# Designing a minibinder against YbjK

The target was the bacterial DNA-binding transcriptional regulator YbjK.

Target sequence: MTAEALPGAGDERVHRVRRYDPDRRQRLVDTALEVIAEHGVIGATHRAIARAADVPLGSTTYHFASIDELLATVFTVHAERVAQALEERMREAPDRQAALDALARHLSADLLGSDRTLVLAVELYVAAARRPALRVVTQDWMERSRRALELHFDPVTARELDALVEGLVLHQFLSTDPMTPEQVRHALVRITR

Starting minibinder: EDEVDRFWMKRQVRESIKMYEAGFGNDEILARMLRKIARVATDPSIKEQARELLRALRRGGVSSEEIIRALKRLLRAIEA

Here is the predicted structure of the unmutated complex.
């Protein structure tokens, strides 16, 4: 009988071994972010992610007990990566001029260097509007961004810069006539008068 | 080439390629973008390629395939 040797039995054993592999959890997170970037939060189910990662469904349900837990986990990873990029740039900037240059670089390289980064942010914003559990993720992200800017700017200016960058990024991503880097730099300088 | 300018130029060219490949290219929008690239770039090769494609658009009769090929050449020059 060949039914007892079906790949499903082997897959179950492989799935259980994979539970011990922290690299596999990280790959599931990265795969989930890819699924969200391509198909939105609506397309991010345990089954869709398992299929995209080429793992048994049980692997995803083991790591994420619910869709809310999955979304909170993967969006936290995404937001942390973006926040860390800004924090590093602000920490390395020796003065305000360098900080504004670094902020322009953050906008162009970290936020717009990949199509996925802004798409994931927008998906998070929409999801957080409907899922209170995700408001923690957006609140933590905003707090980290403002603290990073506060290394060089007063709290009021830091809040205004944070909001301006978010608006500029959205417009740069969607506009058919986006501002040049000089125009972006000028807007950042203007707000810090 | 300034790094911020290079990222910006790469993004504009990649987006234009996507639009033309999808059948949604707009020559007026492209011409505006090419003028901005020619102004932003300091590398003569990038400036020259942007201006060459702009002249081709002004003459008319340029196919989407020709535009896509020129944009891919421009992208390579920006990335070099």
């Amino acid at each position: 009988m060949t039914a007892e040797a079906l790949p499903g039995a082997g897959d179950e054993r492989v799935h259980r071994v994979r539970r011990y592999d922290p690299d596999r959890r990280q790959r599931l997170v990265d795969t989930a972010l890819e699924v969200i970037a391509e198909h939105g939060v609506i397309g991010a189910t345990h089954r869709a992610i398992a299929r995209a990662a080429d793992v048994p469904l049980g692997s995803t349900t083991y790591h994420f007990a619910s869709i809310d837990e999955l979304l909170a986990t993967v969006f936290t990873v995404h937001a942390e990566r973006v926040a860390q990029a800004l924090e590093e740039r602000m920490r390395e900037a020796p003065d305000r001029q360098a900080a504004l240059d670094a902020l322009a670089r953050h906008l162009s390289a970290d936020l717009l260097g990949s199509d996925r980064t802004l798409v994931l942010a927008v998906e998070l914003y929409v999801a957080a509007a409907r899922r209170p559990a995700l408001r923690v993720v957006t609140q933590d992200w905003m707090e980290r961004s403002r603290r990073a800017l506060e290394l060089h700017f007063d709290p009021v200016t830091a809040r205004e810069l944070d909001a301006l960058v978010e608006g500029l990024v959205l417009h740069q991503f969607l506009s058919t006539d986006p501002m040049t880097p000089e125009q972006v730099r000028h807007a950042l300088v203007r707000i810090t008068r | 080439e300034d790094e911020v300018d290079r990222f910006w130029m790469k993004r504009q060219v990649r987006e234009s390629i996507k639009m033309y490949e999808a059948g949604f290219g707009n020559d007026e929008i492209l011409a505006r973008m090419l003028r901005k690239i020619a102004r932003v770039a300091t590398d003569p090769s990038i400036k020259e390629q942007a201006r060459e494609l702009l002249r081709a658009l002004r003459r008319g009769g340029v196919s989407s395939e020709e535009i896509i090929r020129a944009l891919k050449r421009l992208l390579r020059a920006i990335e070099a």

All structures and effects on binding were computed, not measured in experiments.

## The first helix and a distant loop

Given Glu15Lys in the binder's first helix, the model expected improved binding. Glu15 had placed a negative charge near the target's Asp115, whereas lysine hydrogen-bonded to the target backbone at Phe173 and Ser175. Trading repulsion for a donor suited to backbone carbonyls probably explained the gain. The mutation entered the parent sequence, the best design so far and the basis for the next trial.

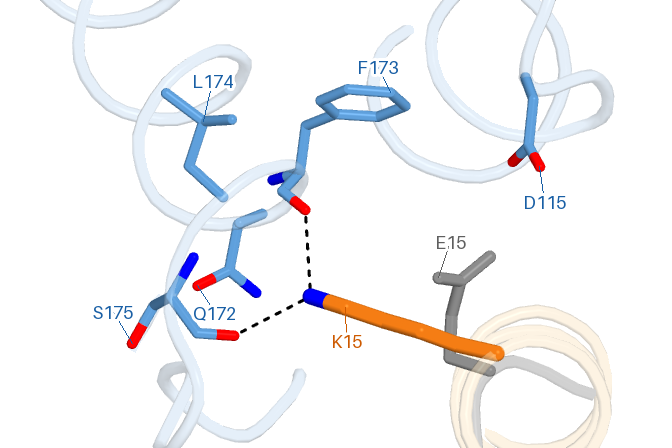
Glu15Lys, with the old side chain in gray, the new one in orange, and target residues including Asp115, Phe173 and Ser175 in blue. Each close-up shows one of several predicted models, with close polar atoms joined by dashes; the discussion ignores those that don't recur across predictions.

The next trial examined Arg11Lys, one turn away, and predicted binding was diminished. Arginine had rested against the target's Leu112 and Phe173, hydrogen-bonded to the Phe173 backbone and formed a salt bridge with Asp115. The shorter lysine kept the bridge and bonded to the Leu112 backbone instead, but lost the packing. Charge alone was apparently not enough, and Arg11 stayed.

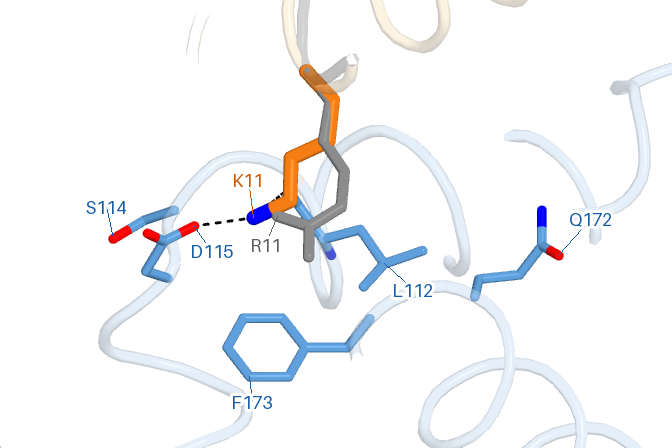
Arg11Lys beside the target's Leu112, Asp115 and Phe173.

When Ser63Thr was evaluated, the resulting binder was predicted to hold about as tightly as the parent sequence. Neither side chain at this loop position made lasting contact with the target, and serine was retained.

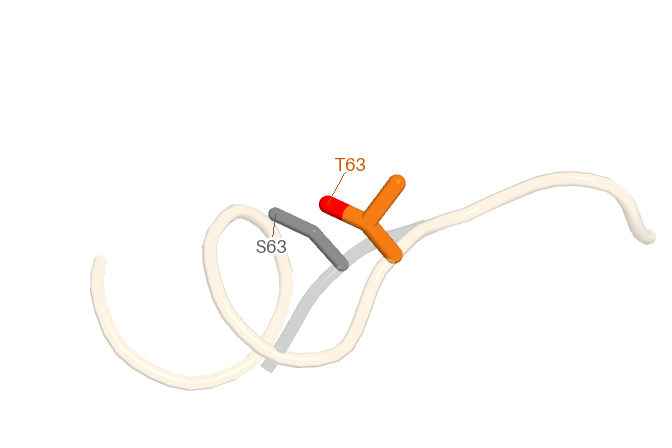
Ser63Thr, with no target residue close enough to draw.

With Phe7Asn, back in the first helix, the model expected weaker binding. The ring had lain against the target's Ala109, while the small, polar asparagine only grazed Ser108 and Ala109. Lost nonpolar contact may have mattered in this particular parent sequence, and the mutation was set aside.

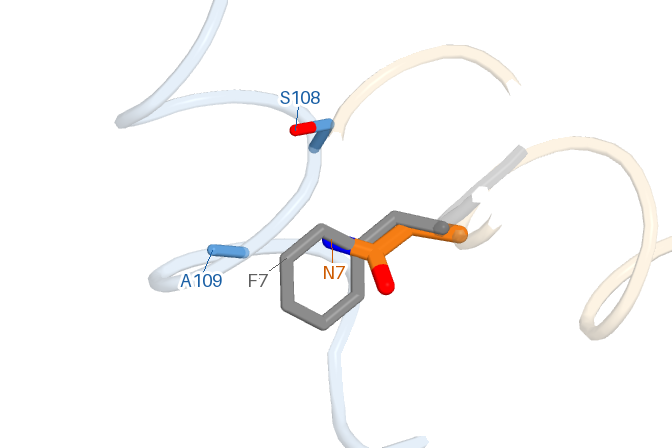
Phe7Asn next to the target's Ser108 and Ala109.

## Along the target's loop and its flanking helices

Trp8Leu + Lys15Ile was examined next. Predicted binding fell sharply, and the binder could not be placed reliably. Its Trp8 had covered the target's Met179, Thr180 and Pro181 and hydrogen-bonded to the Met179 backbone, while its Lys15 had bonded to the backbone nearby. Neither replacement side chain can donate a hydrogen bond, a plausible cause, though the trial could not divide the blame. Both were discarded.

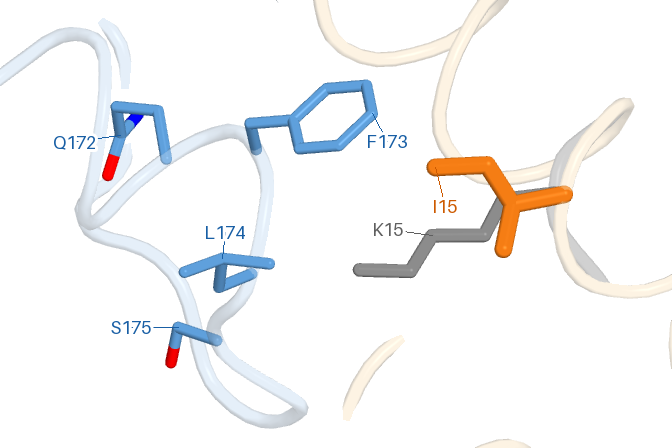
Lys15Ile, with the variant laid onto the earlier design's pose, near target residues Gln172 to Ser175.

Evaluating Glu3Tyr + Ile29Thr gave a looser predicted binder than the parent sequence. Glu3 had formed a salt bridge with the target's Arg105, and Ile29, in the binder's second helix, had leaned on the target's Thr176. Losing either the charge or the nonpolar bulk could have hurt, but no trustworthy pose emerged to show new contacts. Neither mutation was kept.

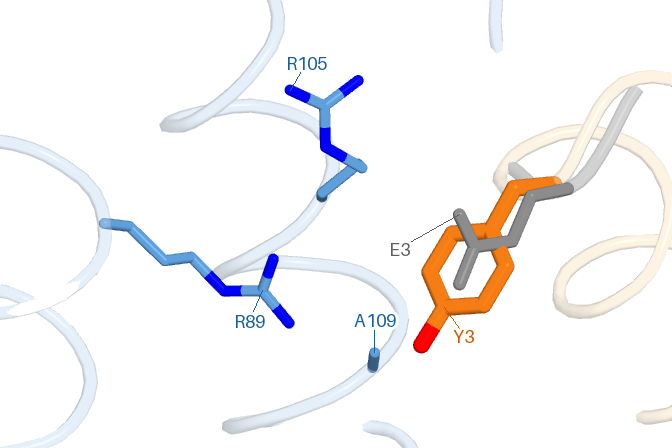
Glu3Tyr with the target's Arg89, Arg105 and Ala109.

Given Asp5Asn, the model expected essentially unaltered binding. Acid and amide alike only brushed the target's Pro181, suggesting that this charge on the first helix mattered little. The parent sequence stood.

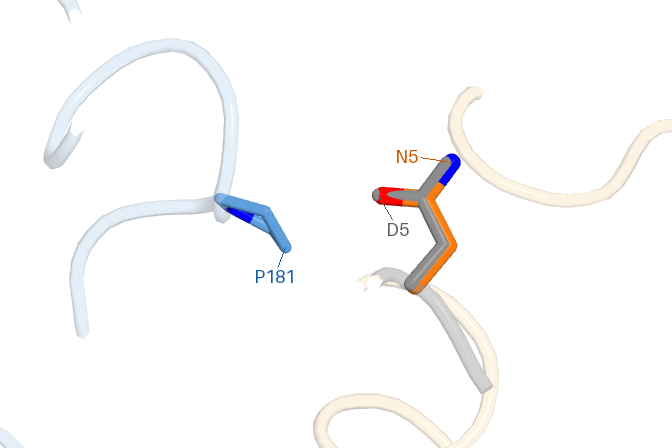
Asp5Asn near the target's Pro181.

The following trial examined Arg32Met in the second helix, and predicted binding was greatly diminished. Arginine had only skimmed the target's Thr176 and Asp177, yet the methionine variant had no dependable pose and was dropped. Such slight contacts did not explain the loss, although a positive charge near the acidic Asp177 may have been useful.

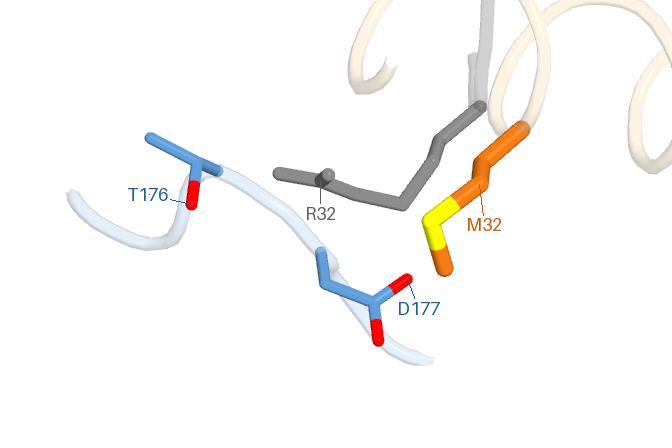
Arg32Met beside the target's Thr176 and Asp177.

Next to be evaluated was Arg11Phe + Arg32Lys, which gave a tighter predicted binder than the parent sequence. Phe11 gave up arginine's salt bridge and backbone hydrogen bond but nestled against the target's Leu112, Gln172 and Phe173, a partly hydrophobic patch that plausibly suited a ring. Lys32 remained positive and lightly touched the target's Asp177.

Elsewhere, the binder's Trp8 and Gln12 gained hydrogen bonds to the target's Gln172, with Gln12 reaching both side chain and backbone. Neither mutation was tested alone, so the credit belonged to the pair, and both were carried forward.

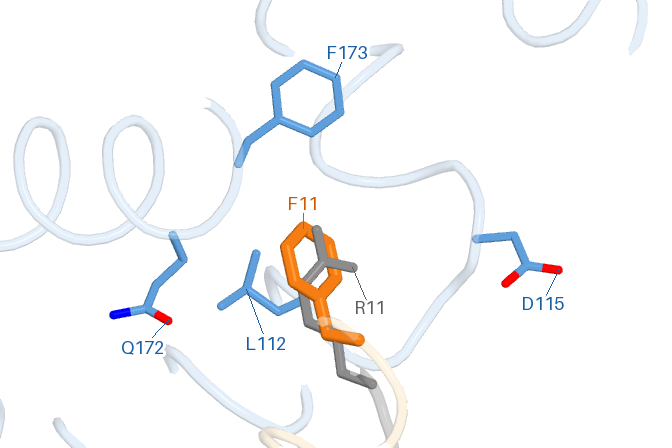
Arg11Phe among the target's Leu112, Asp115, Gln172 and Phe173.

## At the margins of the binding face

With Met33Leu in the second helix, the model expected stronger binding. Neither residue touched the target consistently, so the contacts offered no explanation. Leucine, which is less flexible, may have steadied the binder's own packing. It joined the parent sequence.

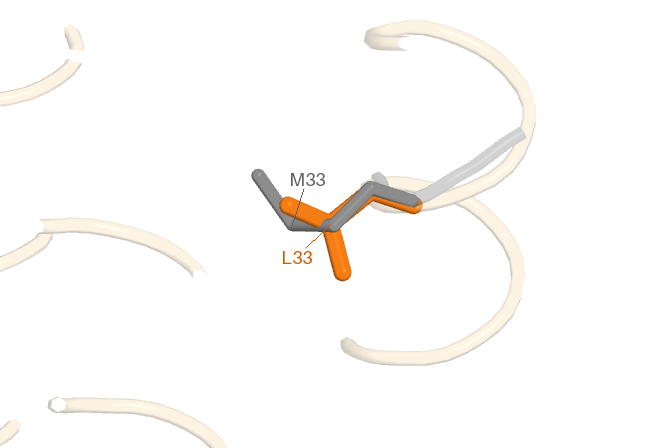
Met33Leu, with no target residue near enough to be shown.

Val4Ile + Arg14Leu was then examined, and it reduced predicted binding. Isoleucine preserved valine's contacts with the target's Arg105 and Pro181 and added Ala104, while binder position 14 had no steady partner before or after. The contacts left the loss unexplained; crowding at position 4 and the missing charge at 14 were both possibilities. The pair was rejected.

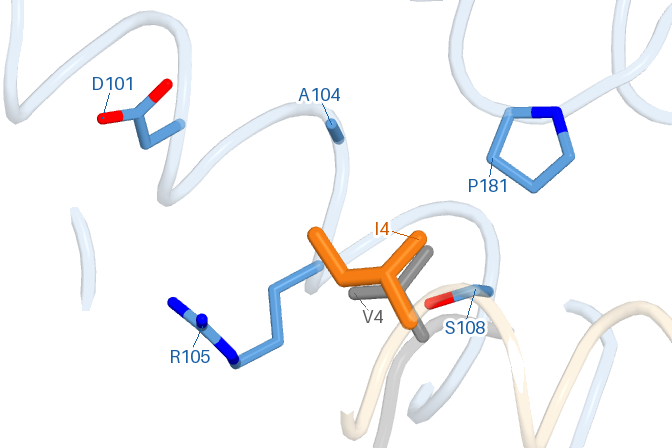
Val4Ile with target residues including Ala104, Arg105 and Pro181.

## Across the face of the first helix and onto the second

When Lys15Met was evaluated, the result was a far looser predicted binder than the parent sequence. Lysine had by then been hydrogen-bonding to the target backbone at Gln172, Phe173 and Ser175, as well as lying against Phe173. Methionine offered similar reach without the charged amino group, and the model found no convincing pose. This single change pointed to that group as an anchor, and Lys15 stayed.

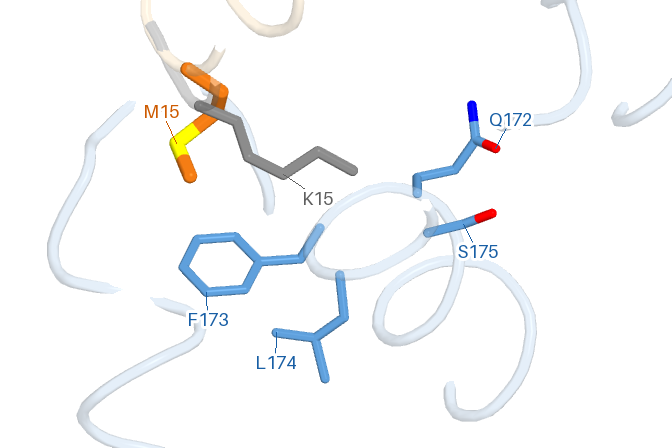
Lys15Met beside the target's Gln172, Phe173, Leu174 and Ser175.

Given Phe7His + Phe11Trp, the model expected diminished binding. Histidine kept contact with the target's Ser108 and Ala109 but lost Gly113. The bulkier tryptophan still met the target's Leu112, but traded Gln172 and Phe173 for Asp115 and Leu118, and the binder's Lys15 stopped packing against Phe173 too. As with Arg11Lys, leaving Phe173 may have been costly, although histidine's share was unknown. Neither mutation was adopted.

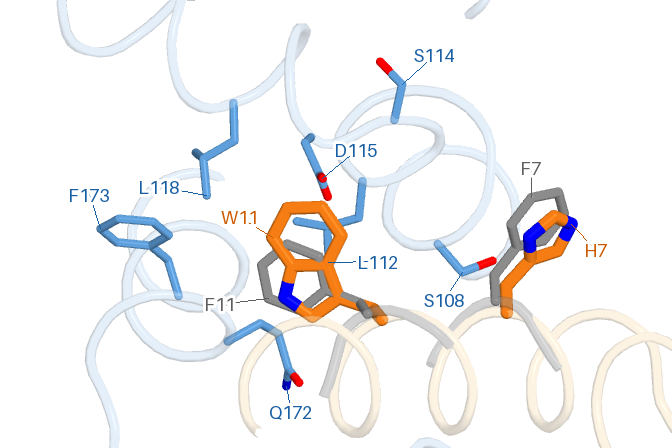
Phe7His + Phe11Trp with target residues including Ser108, Leu112, Asp115, Leu118 and Phe173.

Phe7Asn was examined again, now alongside the binder's Phe11, Lys32 and Leu33, and predicted binding was enhanced. Phenylalanine had spanned the target's Ser108, Ala109 and Gly113, whereas asparagine sat against Ser108 alone. That smaller footprint did not explain the gain. Perhaps Phe11, a turn away, had made another ring dispensable. The once-rejected mutation entered the parent sequence.

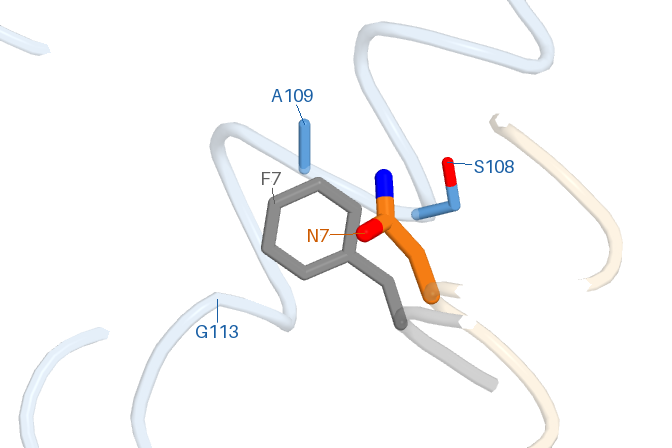
Phe7Asn with the target's Ser108, Ala109 and Gly113.

Evaluating Asp5Asn + Ile29Ala gave a binder predicted to be about as tight as the parent sequence. Binder residue 5 still just grazed the target's Pro181, and alanine met the target's Thr176 as isoleucine had. The binder's Lys32 also settled against the target's Asp177, possibly offsetting the lost bulk. The pair was not taken up.

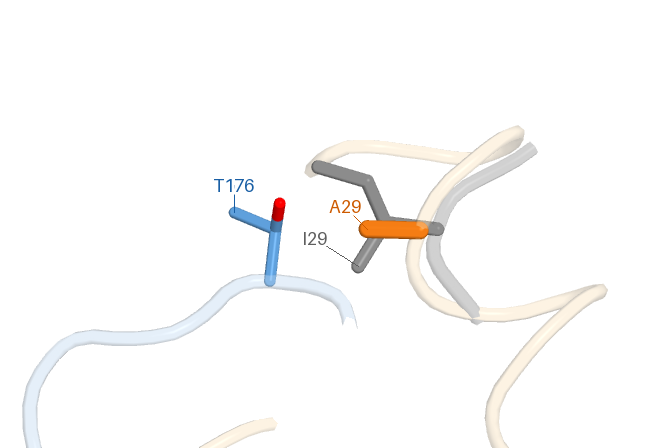
Ile29Ala next to the target's Thr176.

## The whole interface

The best design carried Phe7Asn + Arg11Phe + Glu15Lys + Arg32Lys + Met33Leu. It was predicted to bind far better than the starting minibinder, with a confidently modelled interface.

Final sequence: EDEVDRNWMKFQVRKSIKMYEAGFGNDEILAKLLRKIARVATDPSIKEQARELLRALRRGGVSSEEIIRALKRLLRAIEA

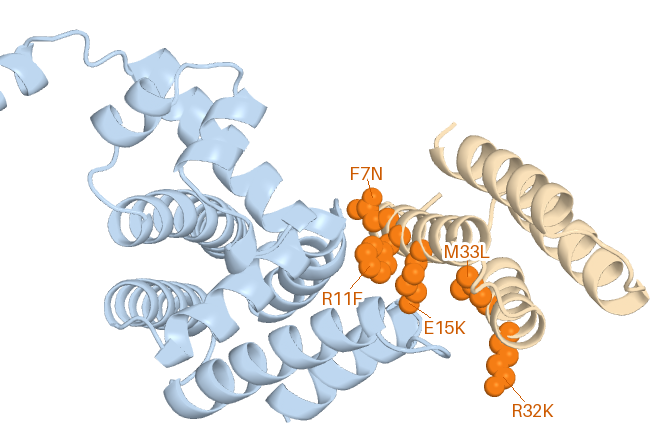
The final complex, with the target in pale blue, the binder in pale orange and side chains that differ from the start as orange spheres.

The predictions favored a binder that offered hydrogen bond donors to YbjK's backbone between Gln172 and Met179. On the binder's first helix, that meant lysine at 15, glutamine at 12 and tryptophan at 8, with phenylalanine at 11 covering the target's Leu112 and Phe173. The binder's Val4 met the target's Arg105 and Pro181, and its Lys18 paired with the target's Asp115. Asparagine was preferred at binder position 7 only once Phe11, Lys32 and Leu33 were present.

On the second helix, the predictions favored a positive side chain at 32 and leucine at 33, and tolerated a smaller nonpolar residue at 29. The binder's Lys36 engaged the target's Asp177, Pro178 and Thr180, and its Val40 rested on Thr180, though these binder positions, like 12 and 18, were never varied.

The changes to avoid, by these predictions, were above all nonpolar replacements at binder positions 15 and 32, followed by side chains at 11 that gave up contact with the target's Phe173.